The surface in question lies on the MepB protein from the Terrabacteria group, and it is a mixed one. Exposed strands offer greasy and aromatic side chains, while the loops and helices around them add polar groups and both signs of charge. A binder that covers it has to satisfy all of these at once. Everything below, shapes and outcomes alike, is a structure prediction model's opinion of the interface; nothing here was measured in a lab.

Target sequence: MKSIEIIKNVFSDYKLLFNENNNSDYEGFVFESLNRTYRSRLCKKTPKKVGYFVAIWEKDSNNKNTAFSSEDNVDAYIINIIDENRKGYFLFPKDILISKKILKDKNQNGKMAFRVYPSWINELNDTAKKTKEWQNKYFIDLSNNWNV

The binder is a 94-residue minibinder that meets the target mainly through two helices.

Starting binder sequence: DDDDDDDDADDAGDDFLFDFLIMVAHSLRSRVRRNAGNLEKARRILQLALRFAKSAKNIAEITGDERFAELGTLFAEIAHNAKRPIRKLEKRLQ

Structure prediction before any mutation:
């Protein structure tokens, strides 16, 4: 898994809890670091649509696809990006994904996929601009081209 | 509609980011000391410190929260401290 290298390079006391194989192309796994639990996915570049796409669903007890639950013991969600020389991740605390109606609870169904827009993605329509605006502070840019 | 302003969730998110970045800073500071004798690892630590300094500065600009500006300064100090062992090790290889 390509995203594990990014995770291990930053997170102290990394401990794999389990892999999530239902979405193998999205490199799903759950890990612990310093008493916090993180759920990780790798997003995909889509050639015909701006930004990156990530599947954020799992199988329920009836083998049906469902959005991630707000009641899971997960403190934050990591959406990794690896696109040639551009790489990094979004670190989304749980409460933000609840507020943005991405996680499922008794009042909302959640989302099984969404798009992310890192700092280098521009030329967005108005809806995508608003999405990028709230996502931006959660993005950590680890690109190789970082002459600050 | 995904632009719903939930100030309590934003504040909780900022606090989570701050605690996360503090953890990264403590880790990198310790790693600078532990890896002063290893050029490859020292260069990787420098790269990370610079990247996190930029991330913290960006968050400070977005939020107006001075805690993140202080973190940016802290990561910049860690990056500065990582350069000394790198220069020493590079000298030995020449």
């Amino acid at each position: 898994m390509k995203s594990i290298e990014i995770i291990k390079n930053v997170f102290s006391d990394y401990k794999l809890l389990f892999n999530e194989n239902n979405n193998s192309d999205y490199e799903g796994f759950v890990f612990e670091s310093l008493n916090r639990t993180y759920r990780s996915r790798l997003c995909k570049k889509t050639p015909k649509k701006v930004g990156y796409f990530v599947a954020i669903w799992e199988k329920d007890s009836n083998n049906k696809n469902t959005a991630f639950s707000s009641e899971d013991n997960v403190d934050a969600y990591i959406i990794n990006i690896i696109d040639e020389n551009r790489k990094g991740y979004f670190l989304f605390p749980k409460d933000i994904l609840i507020s943005k109606k991405i996680l499922k609870d008794k009042n909302q169904n959640g989302k099984m996929a969404f798009r992310v827009y890192p700092s280098w993605i521009n030329e967005l329509n108005d809806t995508a601009k608003k999405t990028k605006e709230w996502q931006n502070k959660y993005f950590i840019d680890l690109s190789n081209n970082w002459n600050v | 509609d995904d632009d719903d302003d939930d100030d309590d969730a934003d504040d909780a998110g900022d606090d989570f980011l701050f605690d996360f970045l503090i953890m990264v800073a403590h880790s990198l500071r310790s790693r600078v000391r532990r890896n002063a004798g290893n050029l490859e690892k020292a260069r990787r630590i420098l790269q990370l410190a610079l990247r996190f300094a930029k991330s913290a500065k960006n968050i400070a600009e977005i939020t107006g929260d001075e805690r993140f500006a202080e973190l940016g300064t802290l990561f910049a100090e860690i990056a500065h401290n990582a350069k000394r062992p790198i220069r020493k090790l590079e000298k030995r290889l020449q």

On the target, Tyr89, Leu91, Pro93 and Ile140 belong to strands, with Arg36 and Tyr38 close by. Phe11, Ser12, Lys137, Leu142 and Trp146 sit in loops, and Asp95 lies in a helix. On the binder's first helix, Phe16 and Phe20 rest on the strands, Asp14 pairs with target Lys137, and Asp19 pairs with target Arg36. The second helix runs past target Trp146, Leu142, Ile140 and Lys137. Each trial changes one or two binder residues and is compared with the best design so far, called the reference.

Does the Arg44→Met/Arg51→Asn variant retain less affinity for the target than the reference, which for now is the starting design? No, it is predicted to hold more, and it becomes the new reference. Both positions are on the second helix. Arg44 packs against target Asn9, and Met44 does the same. Arg51 lies along target Leu142 and Trp146; Asn51 keeps Leu142 and forms a hydrogen bond with Trp146. A compact polar side chain may suit this spot better than a long charged one, but the edits come together, so neither can claim the gain.

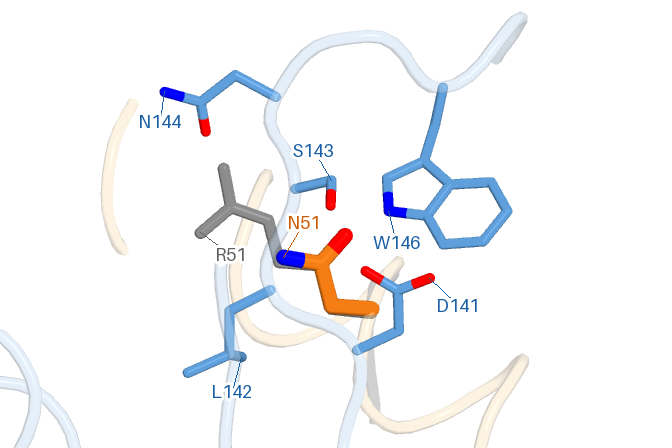
Arg51→Asn near target residues Asp141, Leu142, Ser143, Asn144 and Trp146, with the old side chain in gray, the new one in orange and the target in blue. These views use one predicted model apiece and draw its polar contacts as dashes; a bond that most other predictions lack is treated as absent in the text.

Hypothetically, would Ser27→Thr make this binder worse at binding the target or better? Neither, by the prediction: it comes out about the same, and the reference stays. Ser27, on the first helix, hydrogen-bonds to target Ser12. Thr27 loses that bond and instead rests on target Val10. Threonine keeps the hydroxyl and adds a methyl group, so a plausible reading is that a little greasy contact makes up for the lost hydrogen bond.

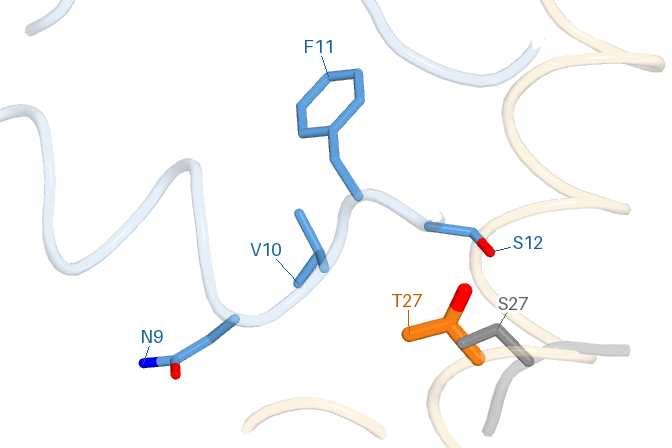
Ser27→Thr beside target residues Asn9, Val10, Phe11 and Ser12.

Asp6→His: good idea or bad idea for binding? Neither, really; predicted binding holds steady, and the reference is unchanged. Asp6 sits in the loop before the first helix, where it hydrogen-bonds to target Ser99 and forms a salt bridge with target Lys100. His6 gives up both and only grazes Ser99. Losing an opposite-charge pair at no visible cost suggests that this pair contributes little in the model.

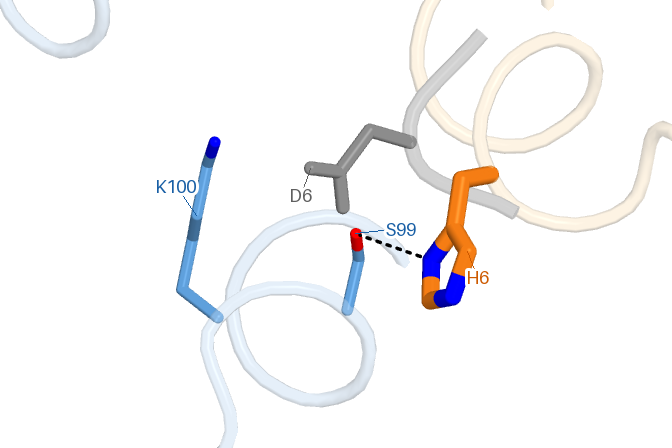
Asp6→His beside target residues Ser99 and Lys100.

Might the Ile62→Glu variant be expected to bind the target more poorly? Yes, poorer binding is expected, so the reference stands. Ile62, on the second helix, packs against target Asn136 and Lys137. Glu62 still touches Lys137 but loses Asn136, and no salt bridge with the lysine appears despite the opposite charges. The likely trouble is that a greasy contact is given up and no charge pairing replaces it.

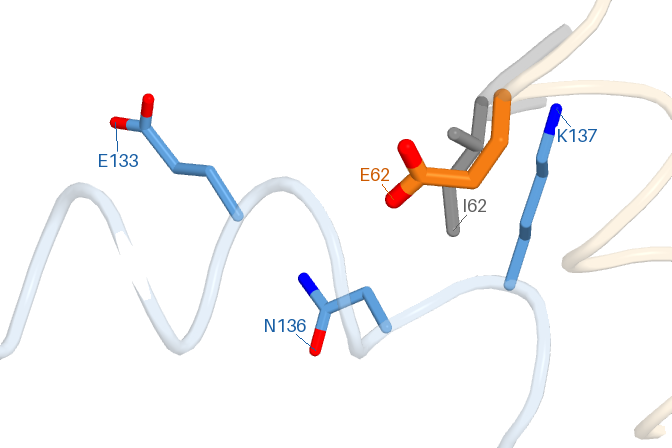
Ile62→Glu beside target residues Glu133, Asn136 and Lys137.

Up, down or flat: predicted binding after Asp10→Trp/Ile62→Tyr? Down, and the reference is kept. Asp10, on the first helix, lightly touches target Ile96, Lys137 and Tyr138; the much larger Trp10 manages only a light touch on Lys137. Tyr62 keeps Lys137 and gains a hydrogen bond to the backbone of target Glu133, but it loses Asn136, just as Glu62 does. That shared loss may matter, although the tryptophan could equally be to blame, since the two edits are not separated.

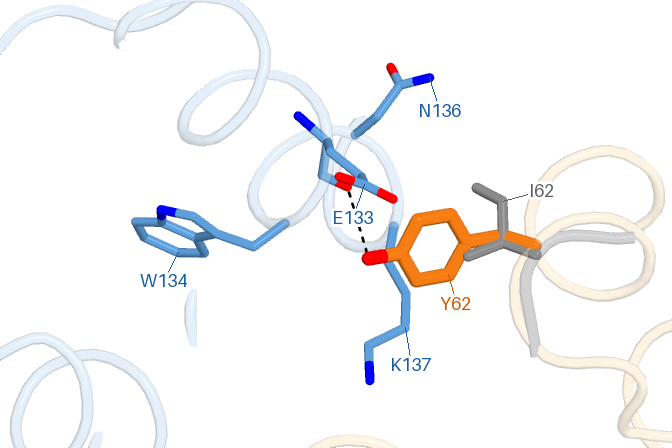
Ile62→Tyr beside target residues Glu133, Trp134, Asn136 and Lys137.

Predict the direction in which Ala9→Leu/Asp14→Asn shifts affinity for the target. Neither direction; affinity is likely unchanged, and so is the reference. Ala9 makes only faint contact with target Asp95, Ile96 and Ser99, while the bulkier Leu9 settles on Ser99. Asp14 has a salt bridge with target Lys137, and Asn14, which carries no charge, keeps a hydrogen bond to it. The surviving polar link may soften the loss of charge, though the added leucine could also be masking a cost.

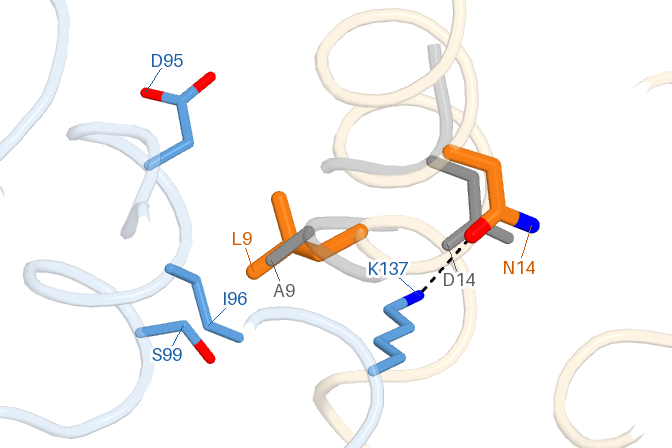
Ala9→Leu and Asp14→Asn beside target residues Asp95, Ile96, Ser99 and Lys137.

Does the Asp19→Glu/Phe20→Met variant retain less affinity than the reference? Yes, it is predicted to retain less, and the reference remains. These neighbors sit mid-way along the first helix. Glu19 keeps the salt bridge that Asp19 makes with target Arg36. Phe20 packs on target Phe11 and Leu91, whereas Met20 holds only Leu91. With the charge pair intact, the lost aromatic contact with Phe11 looks like the likelier cause, but the pairing of edits leaves that unproven.

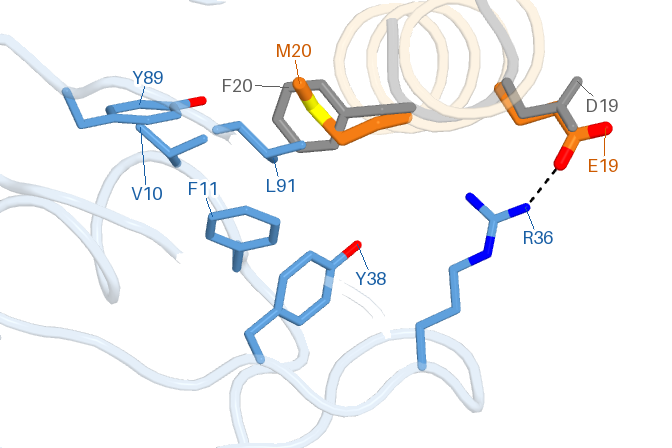
Asp19→Glu and Phe20→Met beside target residues Val10, Phe11, Arg36, Tyr38, Tyr89 and Leu91.

Hypothetically, would Asp10→Gln/Phe20→Ile make this binder worse at binding the target or better? Worse, according to the prediction, so the reference carries on. Gln10 touches target Ile96 and Lys137 as faintly as Asp10 does. Ile20 keeps target Leu91 and reaches Arg36, but it loses Phe11, as Met20 does. Isoleucine is greasy but not aromatic, so it may be a poor partner for Phe11. Here too a second edit travels along.

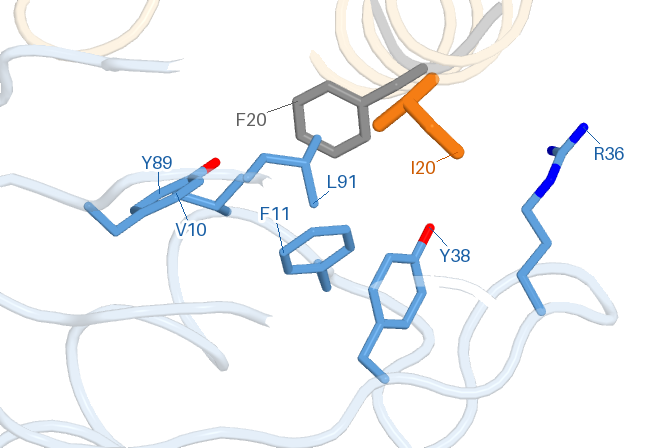
Phe20→Ile beside target residues Val10, Phe11, Arg36, Tyr38, Tyr89 and Leu91.

Asp6→Phe/Asp10→Asn: good idea or bad idea? Neither; predicted binding is about level, and the reference does not move. Phe6 drops the hydrogen bond to target Ser99 and the salt bridge with target Lys100, and lies against Lys100 instead. Asn10 turns a faint touch on target Lys137 into a hydrogen bond. Contacts are exchanged rather than clearly gained, which fits a level result, though opposing effects could also cancel.

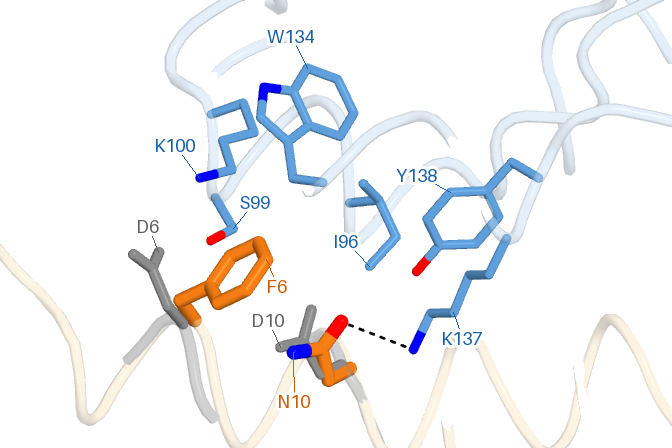
Asp6→Phe and Asp10→Asn beside target residues Ile96, Ser99, Lys100, Trp134, Lys137 and Tyr138.

Might the Phe16→Met/Asn51→Arg variant be expected to bind the target more poorly? Yes, the prediction is for poorer binding, and the reference holds. Phe16, on the first helix, covers target Arg36, Tyr38, Asp75, Ala76, Leu91 and Pro93. Met16 loses Ala76 and Leu91. Meanwhile Arg51 gains plenty: a salt bridge with target Asp141 and hydrogen bonds to Asn145 and the backbone of Ser143, though the hydrogen bond to Trp146 goes. The extra polar contacts do not rescue the design, perhaps because the flexible methionine fills the greasy patch less well than an aromatic ring.

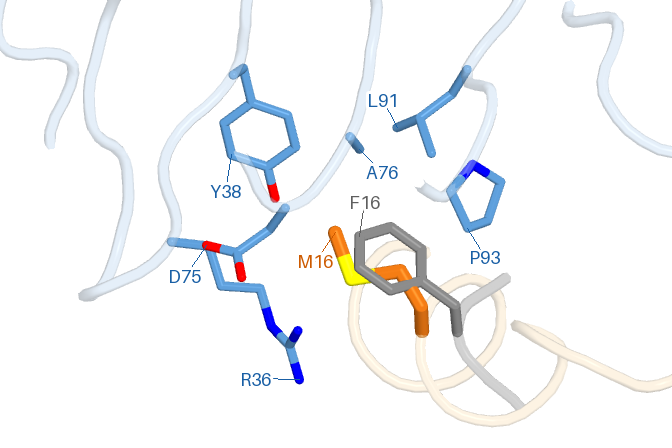
Phe16→Met beside target residues Arg36, Tyr38, Asp75, Ala76, Leu91 and Pro93.

Up, down or flat: predicted binding after Leu48→Gly/Ile59→Val? Down, and by a large margin; the reference stays put. Both residues are on the second helix. Leu48 only skims target Asn9, Val10 and Leu142, and Gly48 has no lasting contact at all. Val59 still packs on target Lys137, as Ile59 does. Such slight contact changes do not explain so large a drop. Glycine is known to loosen helices, so damage to the binder's own shape is a reasonable suspicion.

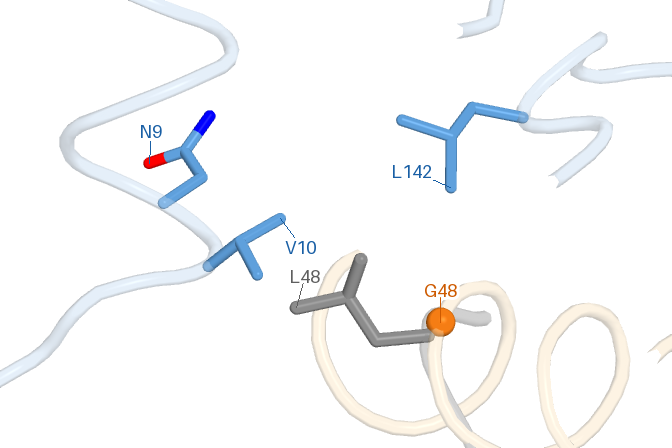
Leu48→Gly beside target residues Asn9, Val10 and Leu142.

Predict the direction in which Asp6→Phe/Asp14→Asn shifts affinity for the target. Neither direction; the expected affinity is about the same, and the reference is retained. Phe6 again trades its polar links to target Ser99 and Lys100 for packing on Lys100. Asn14 again keeps a hydrogen bond to target Lys137 in place of the salt bridge. Position 6 seems tolerant, perhaps because its contacts lie at the edge of the interface.

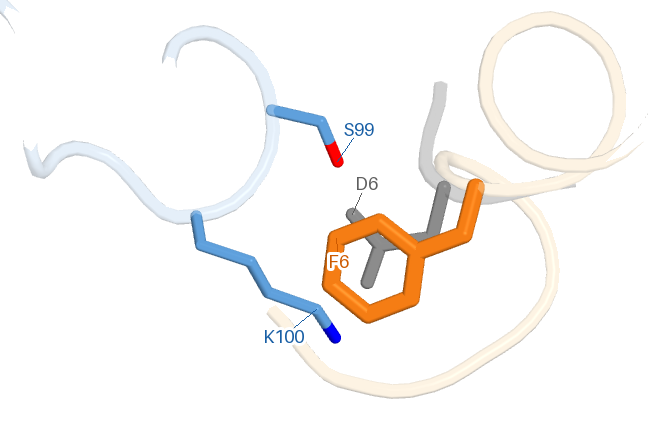
Asp6→Phe beside target residues Ser99 and Lys100.

Does the Arg31→Met/Ile59→Leu variant retain less affinity than the reference? No, it is predicted to retain about the same, so the reference is untouched. Arg31, on the first helix, hydrogen-bonds to the backbone of target Asn9; Met31 barely reaches that residue. Leu59 packs on target Lys137 just as Ile59 does, being a greasy side chain of the same size. The lost hydrogen bond may be worth little, or small shifts elsewhere, such as new Phe20 contacts with target Tyr89 and Ile140, may offset it.

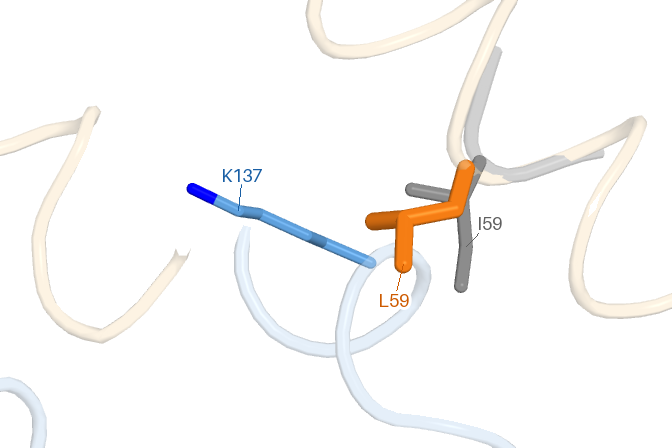
Ile59→Leu beside target residue Lys137.

Hypothetically, would Ala12→Arg/Asp14→Glu make this binder worse at binding the target or better? Better, by the prediction, and this variant becomes the reference. Both positions are on the first helix. Ala12 scarcely touches target Asp95, while Arg12 forms a salt bridge with it. Glu14 keeps the salt bridge that Asp14 makes with target Lys137 and also packs along the lysine. Each new side chain faces an opposite charge, which plausibly helps, but the trial cannot say how the gain is shared.

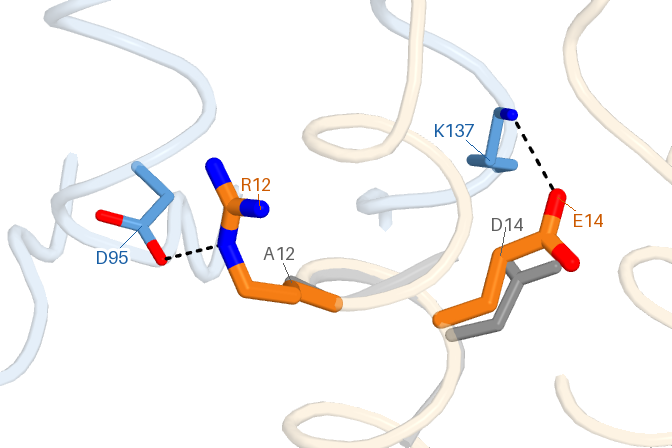
Ala12→Arg and Asp14→Glu beside target residues Asp95 and Lys137.

Phe20→His: good idea or bad idea for binding? Good idea; predicted affinity rises, and the edit is carried into a new reference. In the reference, Phe20 packs on target Phe11 and Leu91. His20 keeps both, adds packing on Tyr89 and forms a hydrogen bond with it. Histidine is aromatic and polar at once, so it can plausibly serve the greasy neighbors and the tyrosine together. This edit stands alone, so the predicted gain belongs to it.

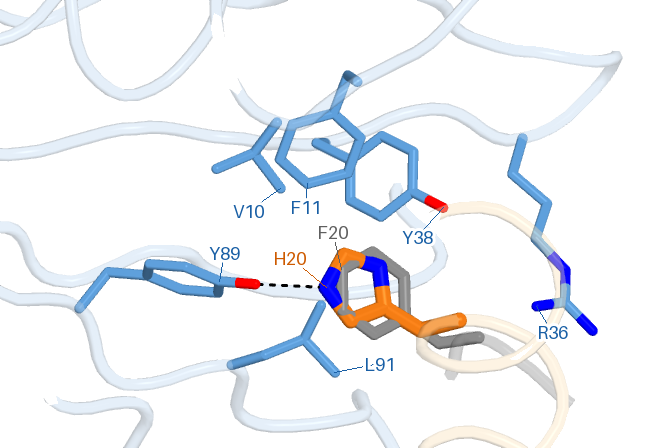
Phe20→His beside target residues Val10, Phe11, Arg36, Tyr38, Tyr89 and Leu91.

That last variant is the overall best, and it is predicted to bind far better than the starting design. It carries Ala12→Arg, Asp14→Glu, Phe20→His, Arg44→Met and Arg51→Asn.

Final binder sequence: DDDDDDDDADDRGEDFLFDHLIMVAHSLRSRVRRNAGNLEKARMILQLALNFAKSAKNIAEITGDERFAELGTLFAEIAHNAKRPIRKLEKRLQ

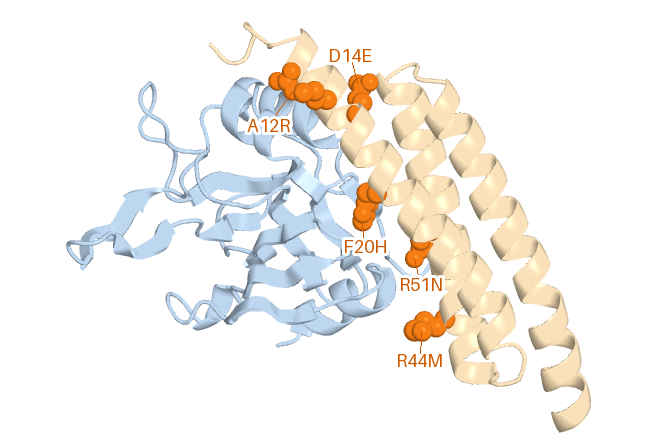
The whole final complex, with the target in pale blue, the binder in pale orange and the side chains that differ from the start shown as orange spheres.

What, then, does this target want from a binder? On the first helix, the predictions favor an aromatic side chain at position 20, best of all one that is also polar: histidine beats phenylalanine there, while methionine and isoleucine appear only in weaker pairs. Position 16 probably wants to stay phenylalanine, to cover the strand patch around target Leu91 and Pro93, though its one test is shared with another edit. Charges should answer charges: arginine at 12 for target Asp95, an acid at 14 for Lys137, and an acid at 19 for Arg36. The first two improve the prediction only as a pair, and asparagine at 14 seems tolerable.

On the second helix, position 62 favors isoleucine against target Asn136 and Lys137; glutamate there is predicted to hurt, and tyrosine shows no benefit. Position 59 accepts leucine as well as isoleucine. Asparagine at 51 looks suitable beside Leu142 and Trp146, with the caution that it is never tested alone. Positions 6 and 27 are forgiving, so they offer little leverage. The things to avoid are replacing a greasy contact with a charge that finds no partner, trimming the aromatic side chains that face the strands, and putting glycine inside a helix. A longer list of contacts does not by itself mean a better predicted binder.